Designing a minibinder against adenosylmethionine decarboxylase

How can a small helical protein grip a surface where greasy, aromatic and charged side chains lie side by side? This site on adenosylmethionine decarboxylase, built mostly from β-strands, poses that problem. Covering nonpolar groups is generally favorable, but any polar group stripped of water needs a new partner.

Target sequence: MNGLHLTADLYDCAADALLVDVALLTRLCHDRVAACGLQAVADCWHRFPDGPIGPGGMTGVVLLAESHLAIHTWPERGGVTLDVYVCNFGGDNSARAEALLQSLLQAFAPARQQIQRLQRGLEESA

Starting binder, 64 residues: GKDDFEKFRKLSLETQALVIIVSSLAMRTRDPKLREEAYRLIDRVLEGKGSREDLERMMVRFRQ

Modelled complex:
């Protein structure tokens, strides 16, 4: 199975509320997934307890058919990590994955970012 | 590989989500021992020998 895996490490995000408010982040993710022509089938979200240095972060997944969006937030450092994995069989899923990534980058408004594009399923374990 | 994907598909959607969460955290951690433990747990879950609760505990460890 071949797929495209986009990873993004976001630093010093200006969108403070998205890093700590699970309902807001969930709504954003579902709205942006739908806007990109992808269909969510399930999701799972975890909000971690607040600590001495501030609000706890969040971790979540939006499951798509044979694809997913994974997000982790780190409010203590304004950080977000994103994973968009899509299967490229059957058309424009690469374009949809790129659009989703760009939409989320705009929403998080990071000061700095590192993006990687990885082909998945081409390598096998030795 | 293909075998692991078929095993993954047989997991409940909640367990699939947890496997993805733990895998995503493990890929980015700077702690190689924690990464190795996480991947071993994922392998056990794919073989029917690990639990959803094990994945939840592992997820918490990446926040500490």
């Amino acid at each position: 199975m071949n797929g495209l895996h986009l990873t993004a490490d976001l630093y010093d995000c200006a969108a403070d509320a998205l890093l700590v408010d699970v309902a807001l982040l969930t709504r954003l993710c579902h709205d942006r997934v739908a806007a990109c022509g992808l269909q969510a089938v399930a999701d799972c979200w975890h909000r971690f307890p607040d600590g001495p240095i501030g609000p706890g972060g969040m971790t979540g997944v939006v499951l798509l058919a044979e694809s997913h969006l994974a997000i982790h937030t780190w409010p203590e450092r304004g950080g977000v990590t994103l994973d968009v994995y899509v299967c490229n069989f059957g058309g424009d899923n690469s374009a949809r994955a790129e659009a989703l990534l760009q939409s989320l980058l705009q929403a998080f408004a990071p000061a700095r970012q590192q993006i990687q594009r990885l082909q998945r399923g081409l390598e096998e374990s030795a | 590989g293909k075998d692991d994907f078929e095993k993954f598909r047989k997991l409940s959607l909640e367990t699939q989500a947890l496997v993805i969460i733990v895998s995503s955290l493990a890929m980015r951690t700077r702690d190689p021992k924690l990464r190795e433990e996480a991947y071993r747990l994922i392998d056990r879950v794919l073989e029917g020998k690990g639990s959803r609760e094990d994945l939840e505990r592992m997820m918490v460890r990446f926040r500490q």

Every structure and binding outcome here is computed, and none comes from experiment.

At the start, binder helix 2 lies across the strands, presenting Leu13, Ala17, Ile20, Ile21, Ser24, Leu25, Met27 and Arg28. Helix 4 adds Met59 and Arg63 near target Phe48. Each round mutates the reference, meaning the best binder so far, and is compared with it.

Round 1. Q: What does I21A/L25I/M59F do to the starting design? A: It comes out behind in the prediction and is dropped. Binder Ile21 rests against target Thr59, Gly60 and Val61, whereas alanine hardly reaches the surface. Binder Ile25 keeps leucine's partners, Phe59 loses target His46, and Arg63 loses its hydrogen bond to the target Met58 backbone. Thinner packing is a plausible cause, though no single mutation can be blamed.

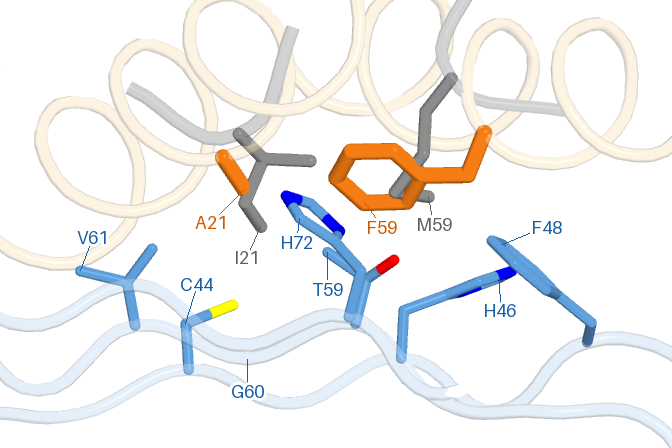
M59F and I21A near target His46, Phe48, Thr59 and Val61, with old side chains gray, new ones orange and target residues blue. Throughout, dashed lines are the polar contacts of just the one model drawn; only those that persist from model to model count as bonds in the text.

Round 2. Q: How does R63H, in helix 4, fare? A: It gives a poorer predicted binder, so arginine stays. Histidine still meets target Phe48 and Trp74, but gives up Gly57 and the hydrogen bonds to the Met58 and Thr73 backbone. The shorter side chain probably lacks arginine's reach.

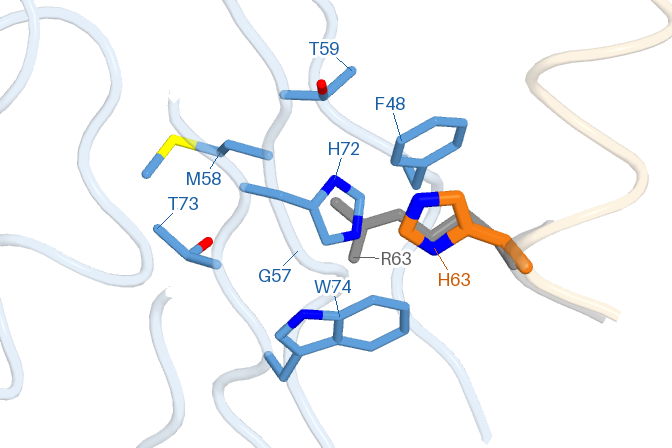
R63H beside target Phe48, Met58, Thr73 and Trp74.

Round 3. Q: What follows from L18N/I20Q/I21H in helix 2? A: The set is predicted to be strongly deleterious and is discarded. In the reference, binder Ile20 covers target Val61 and His68, Ile21 also meets Val61, and Leu18 has no consistent partner. The variant cannot be placed reliably on the target, so its contacts are unknown. Losing hydrophobic side chains could harm either the interface or the binder's fold.

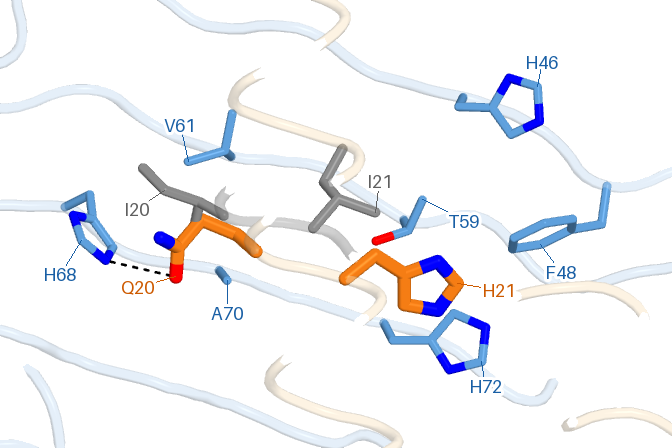
I21H and I20Q with target Thr59, Val61, His68 and His72.

Round 4. Q: Does L25F, an aromatic ring on helix 2, change anything? A: It is predicted to be neutral, and the reference stands. Phenylalanine lies against target His72 and Trp74 just as leucine does, while binder Arg63 loses its bond to the target Met58 backbone. The ring finds no new partner.

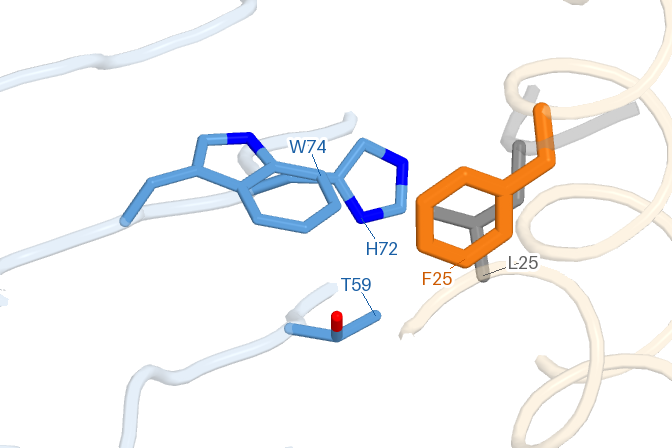
L25F next to target Thr59, His72 and Trp74.

Round 5. Q: And L25Y at the same position? A: This mutation is expected to enhance affinity, and the variant becomes the reference. Tyrosine keeps target His72 and Trp74, extends to Thr59 and hydrogen-bonds to His72. Binder Arg63 again loses its bond to target Met58. Since tyrosine differs from phenylalanine only by a hydroxyl, that group probably supplies the gain by pairing with the imidazole.

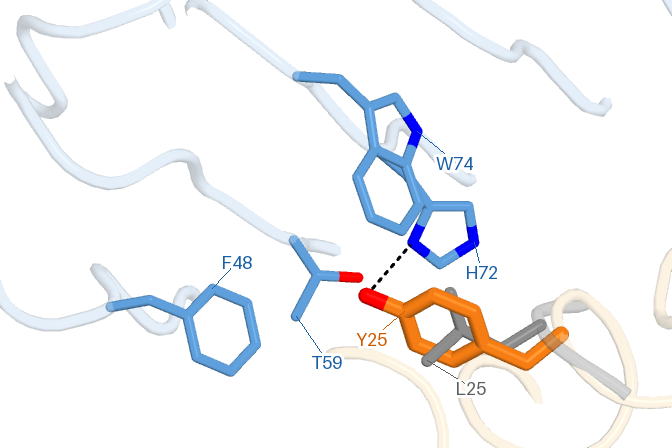
L25Y among target Phe48, Thr59, His72 and Trp74.

Round 6. Q: What happens with R63M? A: It falls far behind in the prediction and is not kept. Methionine retains target Phe48 but loses Trp74 and cannot donate a hydrogen bond to the Thr73 backbone. Elsewhere, binder Leu13 parts from target Ala42, and binder Met59 from target Thr59. A long side chain without the guanidinium group appears insufficient.

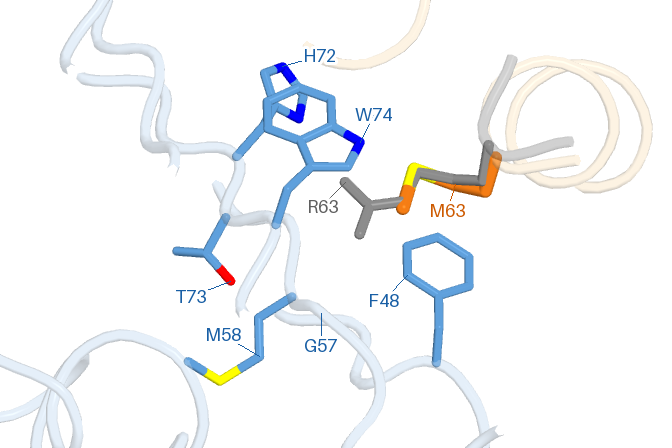
R63M facing target Phe48, Thr73 and Trp74.

Round 7. Q: How does I21M/E56L/R63H compare with the reference? A: It is expected to reduce affinity, and the reference holds. Binder Met21 adds target Cys44 and Gly60 to isoleucine's partners, and Leu56 grazes target His46, where glutamate has no lasting contact. Binder His63 loses the bond to the target Thr73 backbone. That echoes round 2, although these mutations are not separated here.

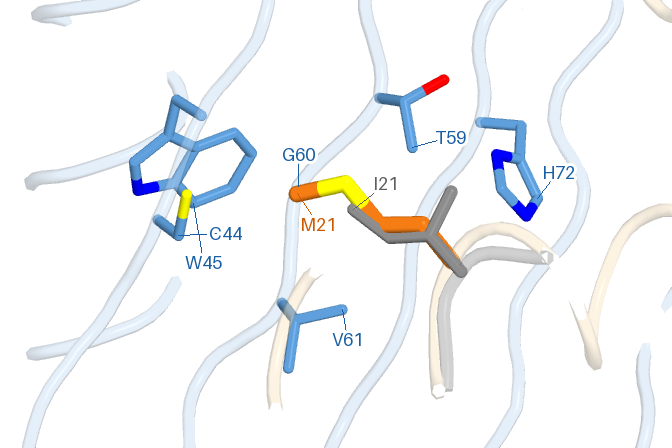
I21M near target Cys44, Thr59, Gly60 and Val61.

Round 8. Q: What is the effect of I21Q alone? A: The result is a much poorer predicted binder, so isoleucine remains. Glutamine keeps target Thr59 and Val61 and forms hydrogen bonds to Thr59, His72 and the Gly60 backbone, while binder Tyr25 loses target Thr59. The added bonds would suggest the opposite outcome. Presumably they fail to repay the cost of taking an amide out of water.

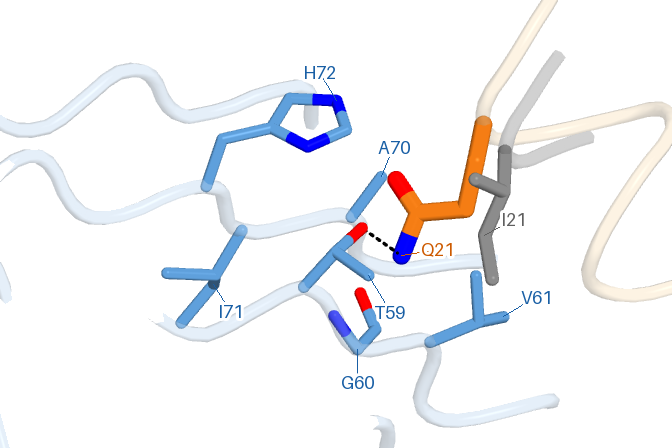
I21Q with target Thr59, Gly60, Val61 and His72.

Round 9. Q: Where does M59H, in helix 4, leave the design? A: Far behind in the prediction, and it is set aside. Binder Met59 spans target His46, Phe48 and Thr59. Histidine hydrogen-bonds to that threonine but abandons His46. Binder Tyr25 also loses target Thr59, although binder Ile21 gains target His72. A flexible nonpolar chain seems to fit this patch better than a rigid polar ring.

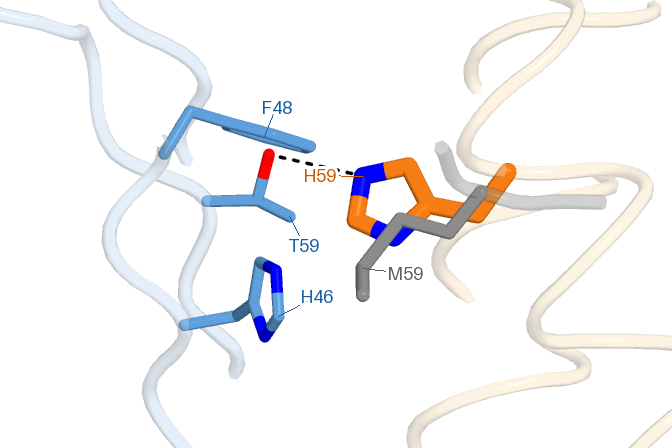
M59H beside target His46, Phe48 and Thr59.

Round 10. Q: What does Y25E do? A: It is expected to reduce affinity sharply, so tyrosine stays. Glutamate still hydrogen-bonds to target His72 and touches Trp74, but loses Thr59. Binder Arg63 regains the target Met58 backbone without rescuing the design. The bond to His72 apparently helps when an aromatic ring carries it, whereas a carboxylate covers less surface and is costly to dehydrate.

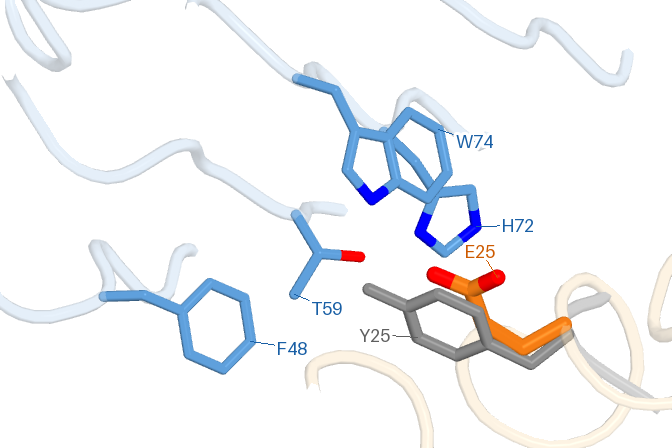
Y25E near target Thr59, His72 and Trp74.

Round 11. Q: What comes of G1S/M59I/R63H? A: The combination is predicted to be highly deleterious and is dropped. Binder Ser1, like glycine, only brushes target Leu122 and Glu123. Binder Ile59 keeps target Phe48 but loses His46 and Thr59, while His63 this time preserves arginine's contacts, including the backbone bond. Lost packing at binder position 59 may contribute, but its share is not isolated.

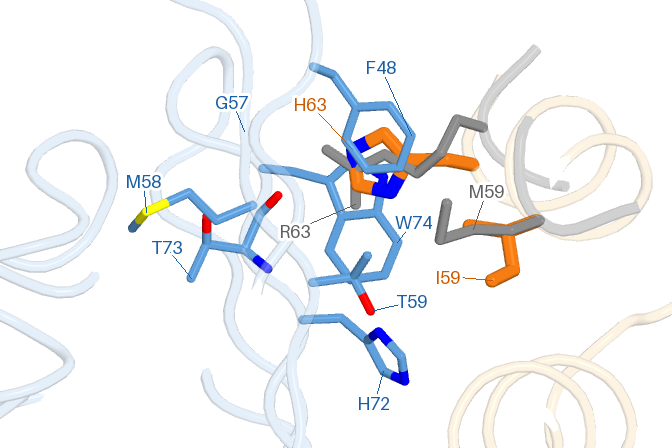
R63H and M59I with target Phe48, Thr59, Thr73 and Trp74.

Round 12. Q: How does R63K, one positive side chain for another, turn out? A: It is a far poorer predicted binder, and arginine is retained. Lysine meets the same target Phe48 and Trp74 and bonds to the same Thr73 backbone, so the contacts do not explain the loss. Possibly the flat guanidinium sits against aromatic rings better than an ammonium group does.

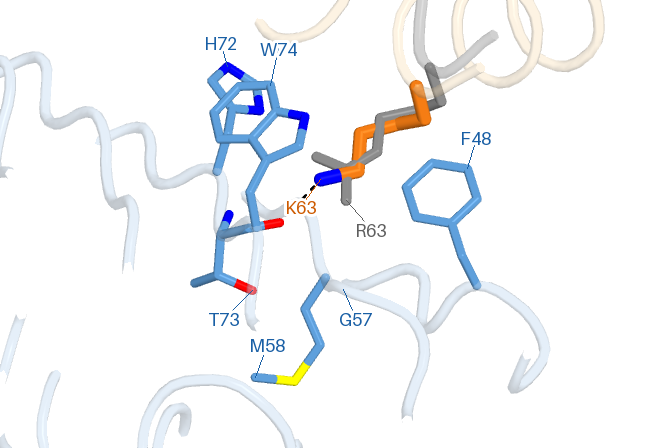
R63K alongside target Phe48, Thr73 and Trp74.

Round 13. Q: What about S24R, in helix 2? A: It comes out behind in the prediction and is not adopted. Binder Ser24 hydrogen-bonds to target His72 and Asp83. Arginine loses these bonds and leans on target His5 and Asp83 without forming a salt bridge. The geometry likely suits a small hydroxyl, even with an acid nearby.

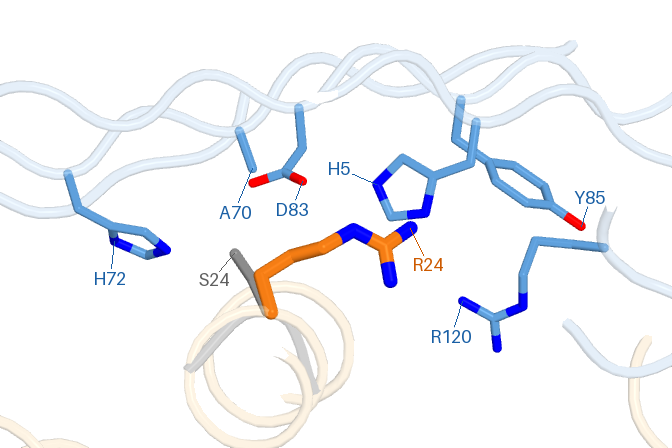
S24R among target His5, His72 and Asp83.

Round 14. Q: How does S23E/Y25A/R63K perform? A: Predicted affinity drops steeply, and the reference is unchanged. Binder Glu23 gains a salt bridge to target Arg120, where serine only skims Ala126. However, binder Ala25 gives up nearly all of tyrosine's contacts, and Ser24 no longer nestles against target His72. Binder Lys63 keeps arginine's partners, but fares badly alone in round 12. Any benefit from the bridge could be masked.

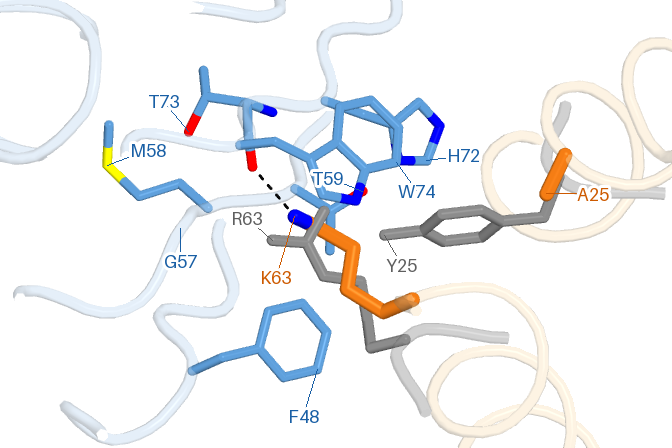
R63K and Y25A near target Phe48, His72, Thr73 and Trp74.

Round 15. Q: What results from G1S/F5M/S23D? A: The set is predicted to be beneficial, and all three mutations enter the reference. Binder Asp23 forms a salt bridge with target Arg120. Binder Ser1 has no lasting contact, while Met5 lightly touches target Tyr85, Cys87 and Leu122, where the reference's Phe5 has no steady partner. Binder Phe8 gains target Leu122, and binder Asp4 approaches the like charge of target Glu123. The bridge is an attractive explanation, but no variant tests it alone.

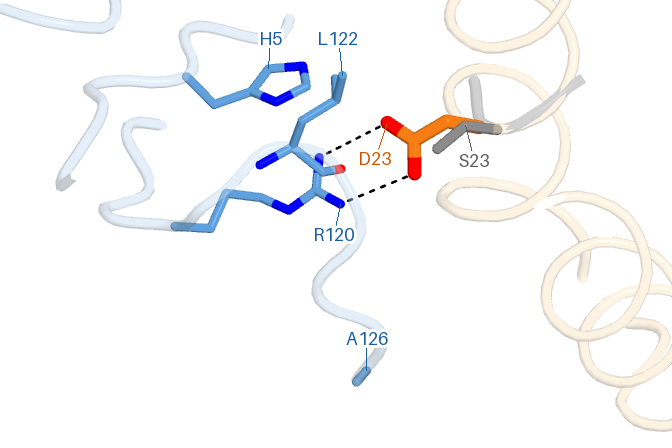
S23D with target His5, Arg120, Leu122 and Ala126.

Round 16. Q: What does E14K/I21M/E56L do? A: It comes out about level in the prediction and is not carried forward. Binder Lys14 and Leu56 reach target Cys44 and His46 respectively, where the glutamates make no steady contact. Binder Met21 again adds target Cys44 and Gly60. The extra contacts bring no net predicted gain, for reasons they do not reveal.

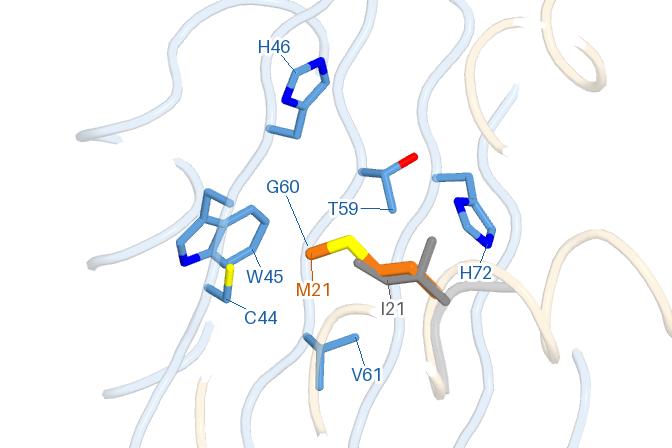
I21M beside target Cys44, Thr59, Gly60 and Val61.

The best design overall is the reference from round 15, carrying G1S/F5M/S23D/L25Y. It is a far better predicted binder than the start, and its interface is modelled with confidence.

Final sequence: SKDDMEKFRKLSLETQALVIIVDSYAMRTRDPKLREEAYRLIDRVLEGKGSREDLERMMVRFRQ

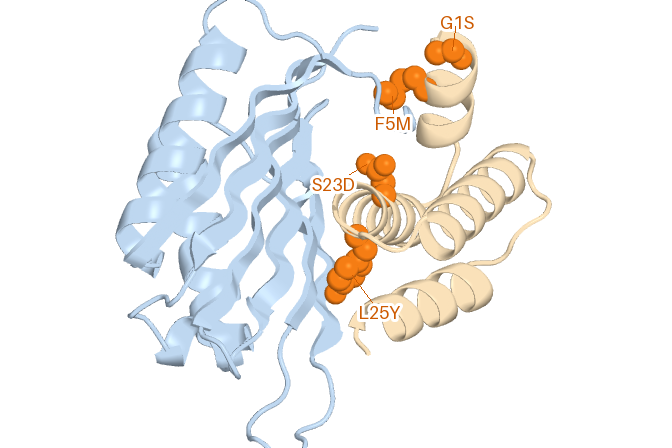
The whole final complex, with the target pale blue, the binder pale orange and side chains that differ from the start as orange spheres.

What, then, does this target want? The predictions favor a nonpolar face on binder helix 2, with Ala17, Ile20 and Ile21 around target Val61. Beside it, they prefer a small hydroxyl at binder position 24 for target His72 and Asp83, and tyrosine at 25 for target Thr59, His72 and Trp74. An aspartate at binder position 23, facing target Arg120, belongs to a favored combination. Binder Arg28 forms salt bridges with target Asp9 and Asp83, though no round tests it. On helix 4, the preference is methionine at 59 across target His46, Phe48 and Thr59, and arginine at 63 for target Phe48, Trp74 and the Thr73 backbone.

The predictions disfavor glutamine at binder position 21, histidine at 59, glutamate at 25, arginine at 24, and histidine, methionine or lysine at 63. They reward a new hydrogen bond that comes with good nonpolar packing, as in Tyr25, and penalize one gained by replacing that packing with a strongly polar side chain.